# A minibinder for a plasmid maintenance system killer protein

The surface covered by this binder consisted of a short helical stretch and the loops around it, on a plasmid maintenance system killer protein from Bacteroidaceae. The binder was a helical miniprotein of 89 residues. All structures and binding outcomes here came from computed predictions of the complex, and none was measured.

Target sequence: MEVVFEKEYLRAMYETGQCADKKHRYQPAIIRKYIQTINLMRKLHNVMGLCQYNSLRYEKLKGDKAGLSSVRVNDQYRIEFKEYTEDGETIATICNIVDLSNHYK

Starting binder: GKRKKINFALYEALLDNLDALERRLKEEEDYFPQPGQRQMLIQLVKHMKKYKRQIKKAGSPEEKARAQQKYEESRQMFRELLEFIRRNQ

In silico complex, binder last:
């Protein structure tokens, strides 16, 4: 499925393995897992495929984050994204990455 | 909390009553290993309902055939996801 990035630092991090944005300091292991997770997403046909990887913990978010979906990177981080369905498709086929969020409890 | 067990045979039977299926999926929040699985099943039921309406309203054989195809795709996706959940319980 197609993955696009809402923010430049998210795209650059995926493409280069580096994060130049000092407000978003990620450990190298997190950046590697971020890249691996996006590569997995790109191999799937649509977002229903995310439901078939229990470790991803795919979810449509509620409340103040309604309109976003998420997949797990690890116990502390999630990828948050918007979903878009292409013409003629039943299930979303495009993920627009919005944030690599610290899901701290 | 302790997760309750899904009645897979009932969900399969309710494919013939999509309103009841949607209501039951919405009520059984704690039954699924992941929230996204339940949310996707609900989305697929909503798609099946939409395409059934399009079959009834189709103005041409081509529109009807397209809507029938989309209905069957949604139904098959629902059954595939339900089977995955069943096998991984």

The target's helical stretch presented M48, C51, Q52 and N54, while its loops supplied V47, the segment from R57 to K62, and G88, T90 and I91. The starting binder met this surface mainly with helix 3 and the loop leading into it, with helix 4 alongside. Each design placed one or two swaps in the best design so far and was compared with it.

## Around the rim and the target's K60 loop

Probably, E72Q left the binder holding the target about as tightly as before, going by the prediction. Position 72, in binder helix 4, had no steady contact as either glutamate or glutamine. Elsewhere, binder E29 lost its salt bridge to target K62, and binder Q34 lost its hydrogen bond to the backbone of target N54, at no evident cost. The starting design was retained.

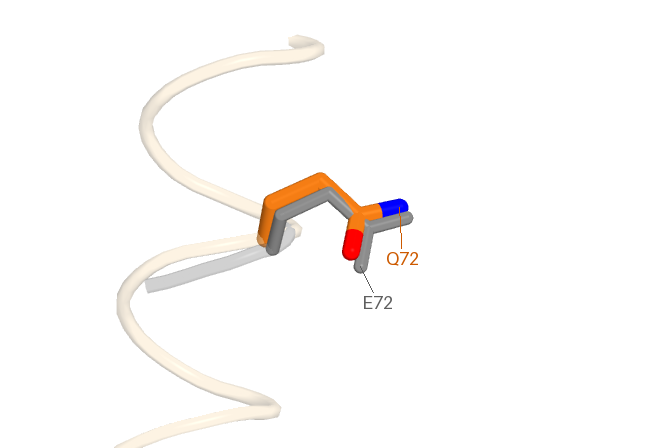
Binder swap E72Q, with the old side chain gray and the new one orange; target residues, blue in these close-ups, are too distant to appear here. In every panel, a dashed line is a polar contact in that particular model; the text follows the consensus of the predictions, so the two can differ.

It seemed that R24E, when placed in the starting design, was favorable to predicted binding. The swap reversed a charge in binder helix 2, where neither side chain touched the target steadily. The salt bridge from binder E29 to target K62 disappeared again, which suggested that it was dispensable. A longer-range electrostatic effect was possible, but the contacts did not explain the gain. R24E was carried forward.

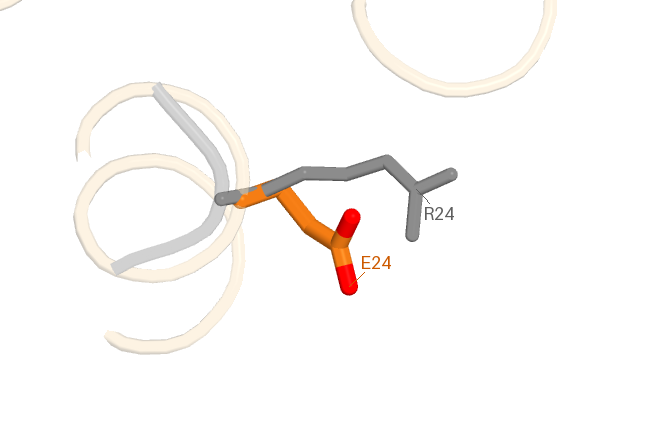
Binder swap R24E, with no target residue near enough to draw.

For Q39E+E80R, binding was expected to fall. In binder helix 3, E39 kept the glutamine's packing against target K60 and its hydrogen bond to that residue's backbone. In helix 4, R80 rested against target M48, which E80 had only grazed. Binder Q34 also gained packing with target C51 and hydrogen bonds to the backbones of target C51 and Y53. The added contacts gave no account of the decline, and neither swap could be blamed separately. Both were dropped.

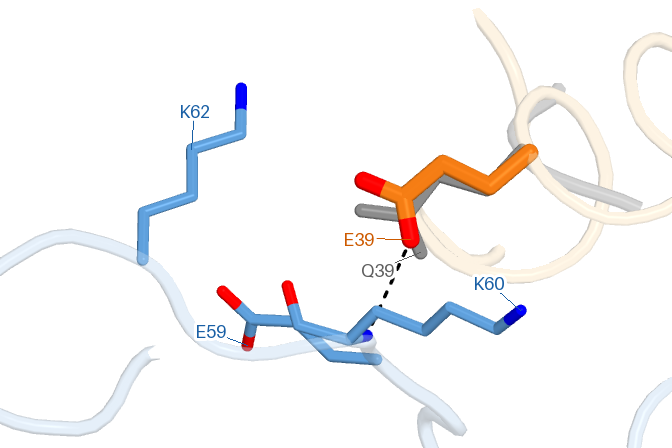
Binder swap Q39E beside target E59, K60 and K62.

Variant R38H was predicted to be affinity-enhancing. Neither residue at this helix 3 position made a steady target contact in the comparison, although in the starting design R38 had lain near the like charge of target K62. With histidine in place, the salt bridge from binder E29 to K62 returned, while binder P35 came away from target E59. Removing a positive charge near a target lysine may have been the benefit. The swap was kept.

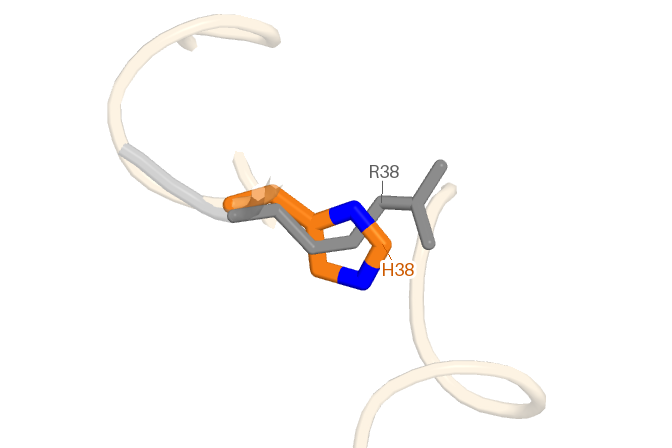
Binder swap R38H, with no target residue within drawing distance.

## Against target T90

H47N probably tightened binding, as modelled. In binder helix 3, histidine had both leaned on target T90 and hydrogen-bonded to its backbone. Asparagine kept the hydrogen bond and gave up the packing, and binder Y51 and K70 now settled against T90. One reading was that the smaller amide satisfied the same backbone while leaving its neighbors room to approach the loop. H47N joined the best design so far.

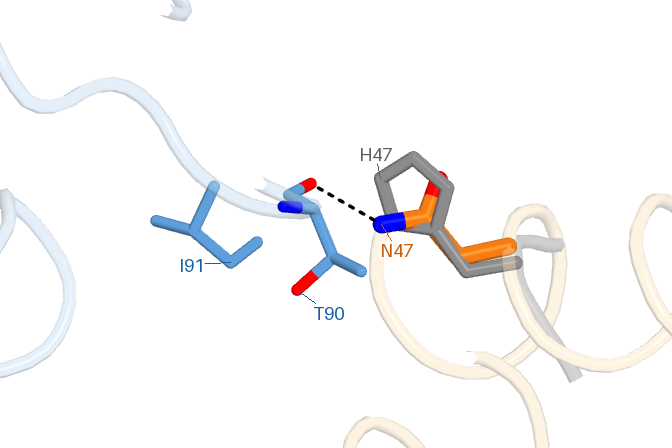
Binder swap H47N next to target T90 and I91.

In that new background, Y51F appeared inconsequential for computed binding. Tyrosine and phenylalanine both lay against target T90 from helix 3, so the ring seemed sufficient for this contact, with little contribution from the hydroxyl. The swap was not adopted at this step.

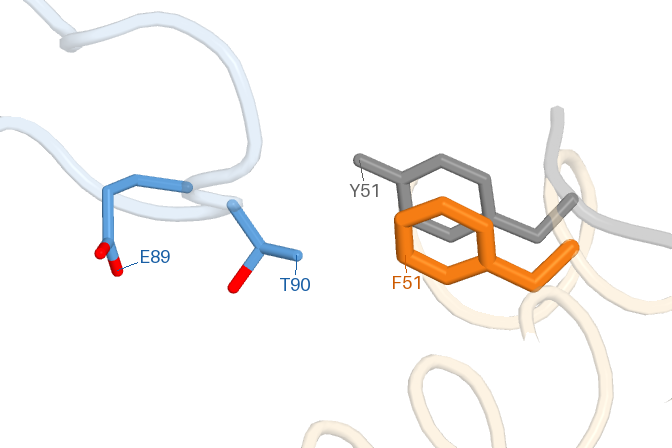
Binder swap Y51F with target E89 and T90.

## Target N54 and the binder's outlying surface

For Q34N, the expectation was that binding would fall. Binder Q34, in the loop before helix 3, had hydrogen-bonded to both the side chain and the backbone of target N54 and packed against target N54 and R57. Asparagine only brushed target N54, R57 and Y58. It carries the same amide on a chain one methylene shorter, so the loss most likely reflected insufficient reach. Glutamine stayed.

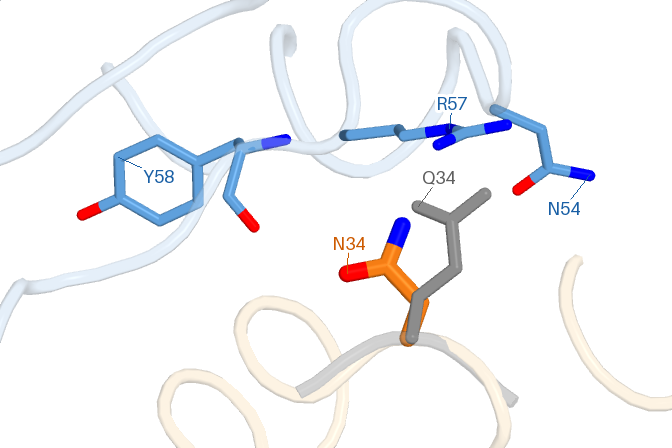
Binder swap Q34N among target N54, R57 and Y58.

Variant K70R+F84Y was computed to be roughly affinity-preserving. Both swaps lay in binder helix 4. Y84 kept the phenylalanine's packing against target Q52 and N54 and added hydrogen bonds to their backbones, while R70 still touched target T90 but lost the lysine's contact with target G88. The two effects may have cancelled, or each may have been small, since an exposed hydroxyl largely trades bonds to water for bonds to protein. Neither swap was carried forward.

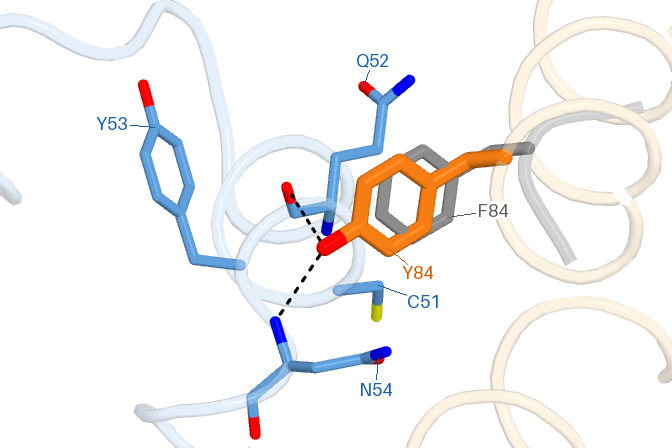
Binder swap F84Y alongside target C51, Q52, Y53 and N54.

Probably, Q54R left the binder's predicted grip on the target unchanged. This position in binder helix 3 had no steady target contact as glutamine, and the longer, positively charged arginine found none either. The best design so far stood.

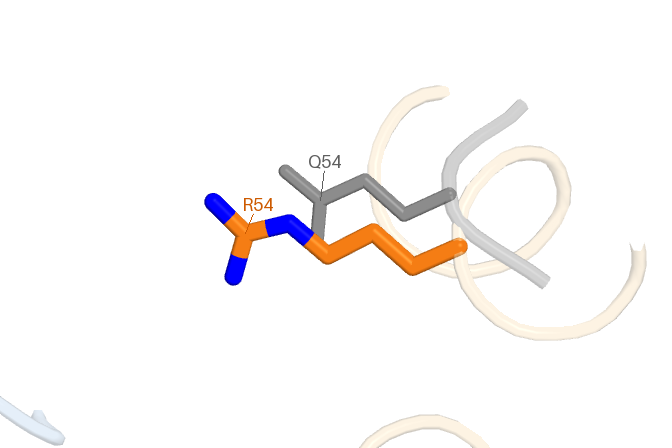
Binder swap Q54R, with no target residue close enough to show.

It seemed that Q34K, placed in the best design so far, was strongly unfavorable to modelled binding. Lysine still lay against target N54, but the glutamine's hydrogen bonds to that residue were gone, as was its packing with target R57. Binder L81 and F84 also lost contact with target C51 and N54, respectively. Lysine has ample length but cannot both donate and accept hydrogen bonds as an amide does, and a positive charge near target R57 may have added to the penalty. The swap was discarded.

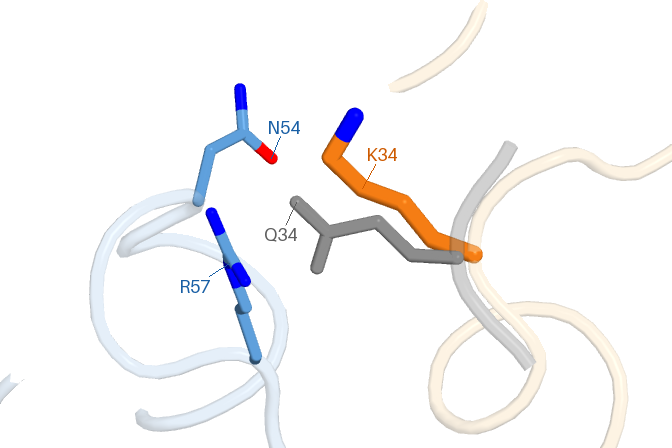
Binder swap Q34K facing target N54 and R57.

For Q34G, binding was predicted to fall. Without a side chain, this loop position made no steady contact with the target, and binder F84 again parted from target N54. The decline was less severe than with lysine, consistent with a misplaced charge costing more than an empty site. Together, the asparagine, lysine and glycine designs suggested that position 34 needed both an amide and the length to deliver it. Q34 was retained.

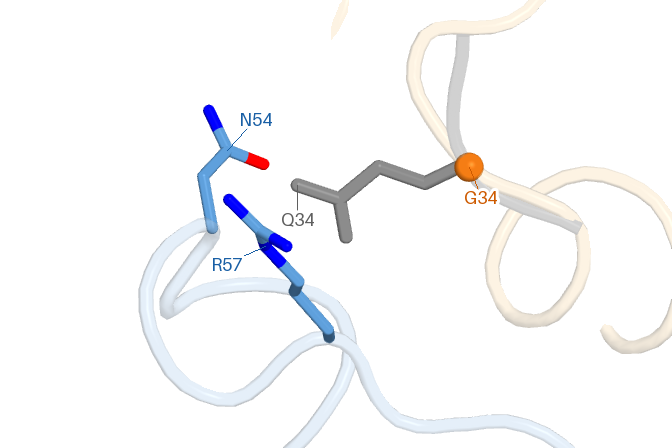
Binder swap Q34G near target N54 and R57.

Variant Q37M came out of the prediction as affinity-lowering. From helix 3, binder Q37 had packed against target C51 and hydrogen-bonded to its backbone and to target N54. Methionine, similar in size, kept only the packing. Binder L81 lost target C51 and binder F84 lost target N54, and a new hydrogen bond from binder Q43 to target K60 evidently did not compensate. This site, too, appeared to want a polar partner for N54, and glutamine stayed.

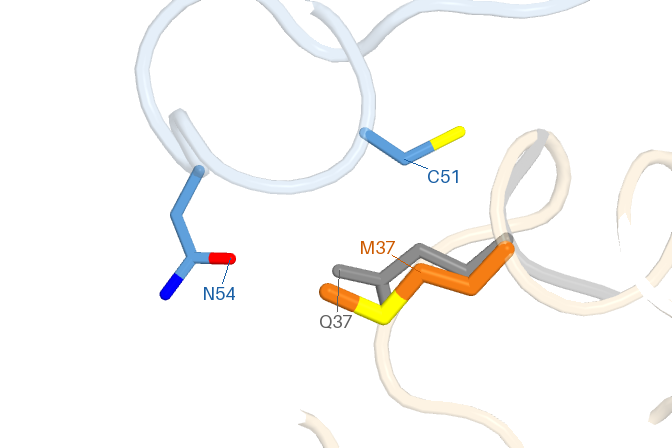
Binder swap Q37M against target C51 and N54.

## The nonpolar patch at target M48 and I91

By the prediction, M40T+K70H probably left the binder holding the target far less tightly. Binder M40, in helix 3, had spanned target V47, M48, C51 and I91, whereas the short, branched threonine reached only C51. In helix 4, H70 kept the contact with target T90 but not with G88. Binder M77 gained contact with target I91 as binder L44 lost it, and binder F84 came off target N54. Uncovering the nonpolar patch was a plausible cause, though the pair did not separate this from the effect of K70H. Both swaps were dropped.

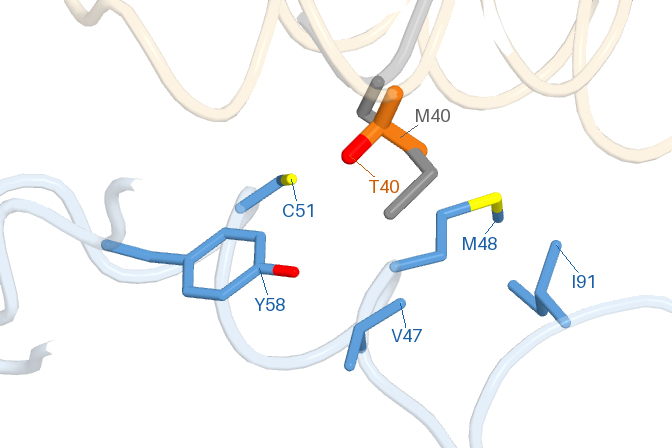
Binder swap M40T amid target V47, M48, C51, Y58 and I91.

L44F, when placed in the best design so far, seemed unfavorable to computed binding. Leucine at this helix 3 position had touched target I91, and phenylalanine touched target M48 as well. Its neighbors rearranged: binder M40 exchanged target I91 for Y58, binder M77 picked up I91, and binder L81 and F84 lost target C51 and N54, respectively. The larger ring may have crowded an already filled patch, gaining contact at the expense of the surrounding fit. Leucine was kept.

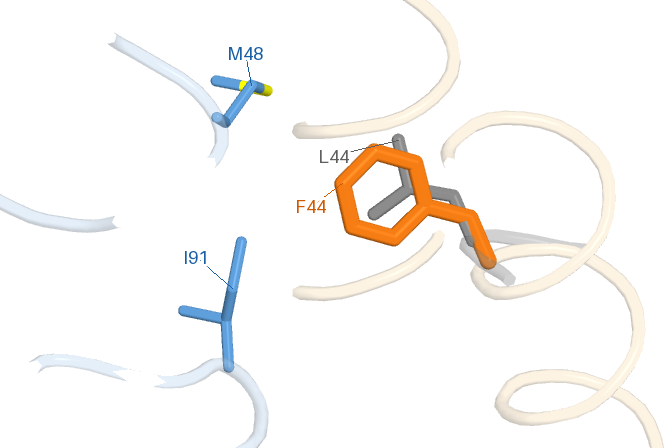
Binder swap L44F beside target M48 and I91.

## The supporting helices and the helix 3 face

For L10K+A13G, binding was expected to rise. Both positions lay in binder helix 1, and neither had a steady target contact before or after. Lysine replaced a nonpolar side chain with a charged one, and glycine allowed more backbone freedom, so the binder's own fold may have adjusted. The contacts offered no explanation, and the gain could not be assigned to either swap. Both were carried forward.

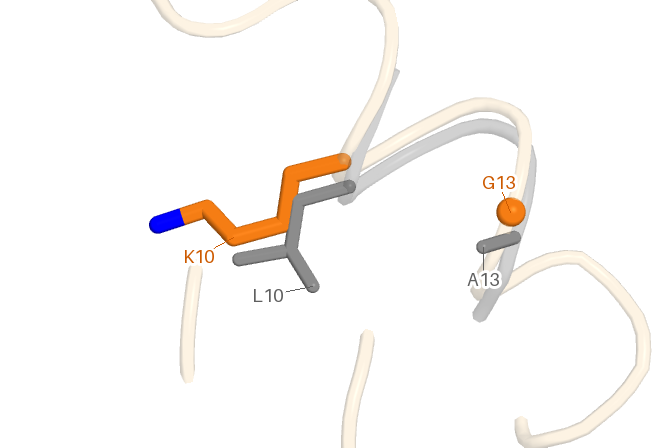
Binder swaps L10K+A13G, with no target residue near enough to appear.

Variant L18P+Y51F was modelled as affinity-enhancing. Position 18, in binder helix 2, made no steady target contact as leucine or proline. F51 lay against target T90 as tyrosine had, and binder K70 stopped packing against target G88. Y51F alone had been neutral in an earlier background, which pointed tentatively to the proline or to the combination. Proline restricts the backbone and could have altered how helix 2 sat, but the interface contacts did not show why binding was predicted to improve. The pair entered the best design so far.

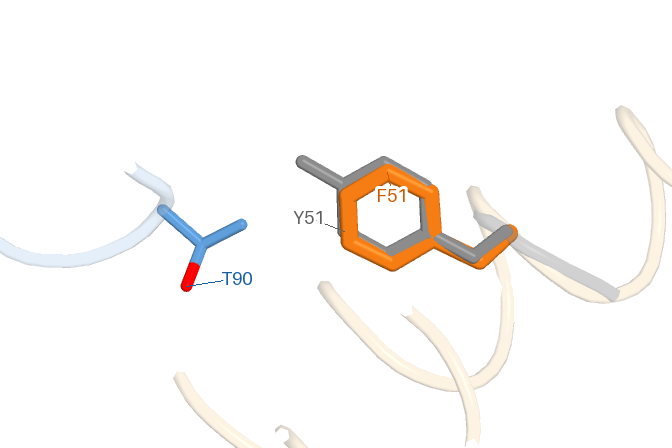
Binder swap Y51F against target T90.

Probably, M40W+N47S left the binder attached far more weakly, since the prediction was much poorer and gave no reliable placement on the target. Beforehand, binder M40 had covered target V47, M48, C51 and I91, and binder N47 had hydrogen-bonded to the backbone of target T90. No contacts could be trusted for their replacements. Tryptophan may have been too bulky for the patch, or serine too short to reach the loop, but the two helix 3 swaps were not tested apart. Neither was kept.

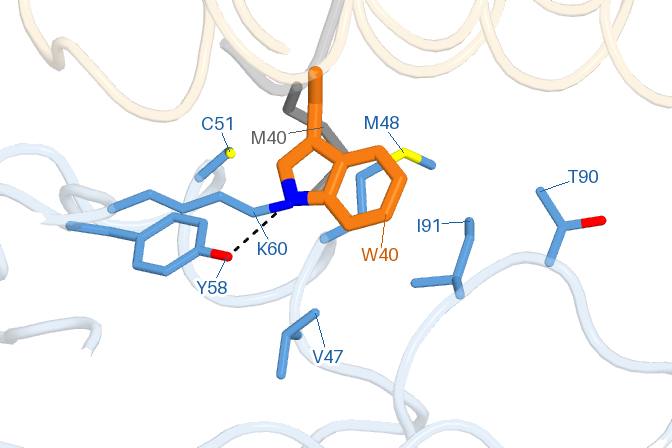
Binder swap M40W with target V47, M48, C51, Y58, K60, T90 and I91.

It seemed that V45A+R79Q was inconsequential for predicted binding. Position 45 in binder helix 3 and position 79 in helix 4 had no steady target contacts with either set of side chains. The salt bridge from binder E29 to target K62, absent from the best design so far, formed here without evident benefit, again suggesting that it counted for little. The swaps were not adopted.

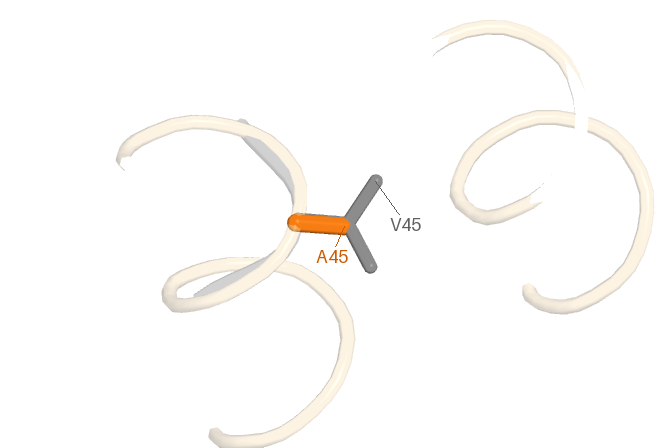
Binder swap V45A, with no target residue close enough to draw.

For S60G, binding was expected to hold. This binder loop position made no steady target contact as serine or glycine, and any added flexibility appeared not to affect the interface. Serine stayed.

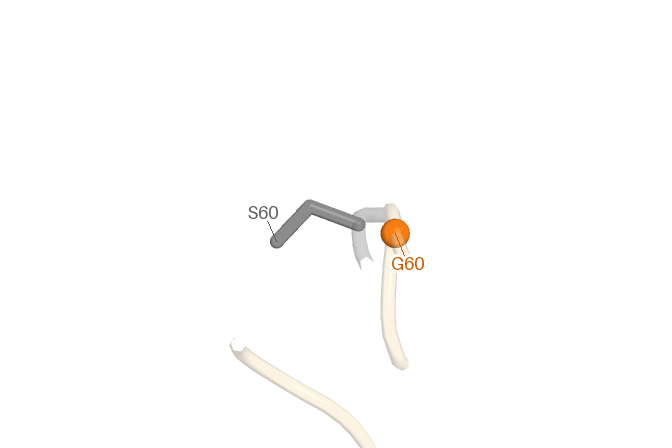
Binder swap S60G, with no target residue within drawing distance.

## The whole interface

The overall best design carried L10K+A13G+L18P+R24E+R38H+H47N+Y51F. It was predicted to bind far better than the starting design, and its interface was modelled with confidence.

Final binder: GKRKKINFAKYEGLLDNPDALERELKEEEDYFPQPGQHQMLIQLVKNMKKFKRQIKKAGSPEEKARAQQKYEESRQMFRELLEFIRRNQ

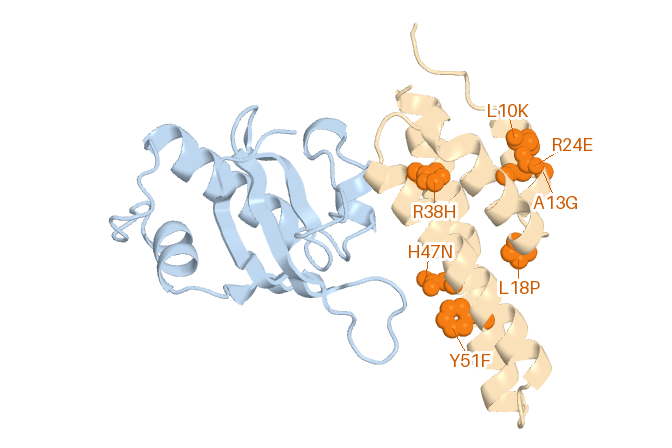
The whole final complex, with the target pale blue, the binder pale orange and the side chains that differ from the start shown as orange spheres.

The predictions favored a nonpolar center bordered by hydrogen bonds, many of them to the target's backbone. At the center, binder M40 covered target V47, M48, C51 and I91, supported by binder L44 on I91, M77 on M48 and L81 on C51. Flexible nonpolar side chains of moderate size appeared to suit this patch. Phenylalanine at 44 lowered predicted binding, and designs with threonine or tryptophan at 40 fared far worse, although each carried a second swap.

Around target N54, the predictions favored glutamine at both binder 34 and 37, with F84 lying against target Q52 and N54. Shortening, removing or positively charging the side chain at 34 was disfavored, as was replacing the amide at 37 with methionine. Along the adjoining target loop, binder P35 rested on E59, binder G36 paired backbone to backbone with Y58, and binder Q39 bonded to the backbone of K60, though none of these was varied alone. At target T90, asparagine was preferred to histidine at binder 47, and either aromatic ring tried at 51 served.

Beyond the direct contacts, the predictions favored histidine over arginine at binder 38 and glutamate over arginine at 24, along with the paired swaps involving helices 1 and 2, for reasons the contacts left largely open. They did not reliably reward extra contacts or the salt bridge to target K62. What they favored was keeping the glutamines at 34 and 37 and the methionine-centered patch intact and uncrowded while the surrounding positions were adjusted.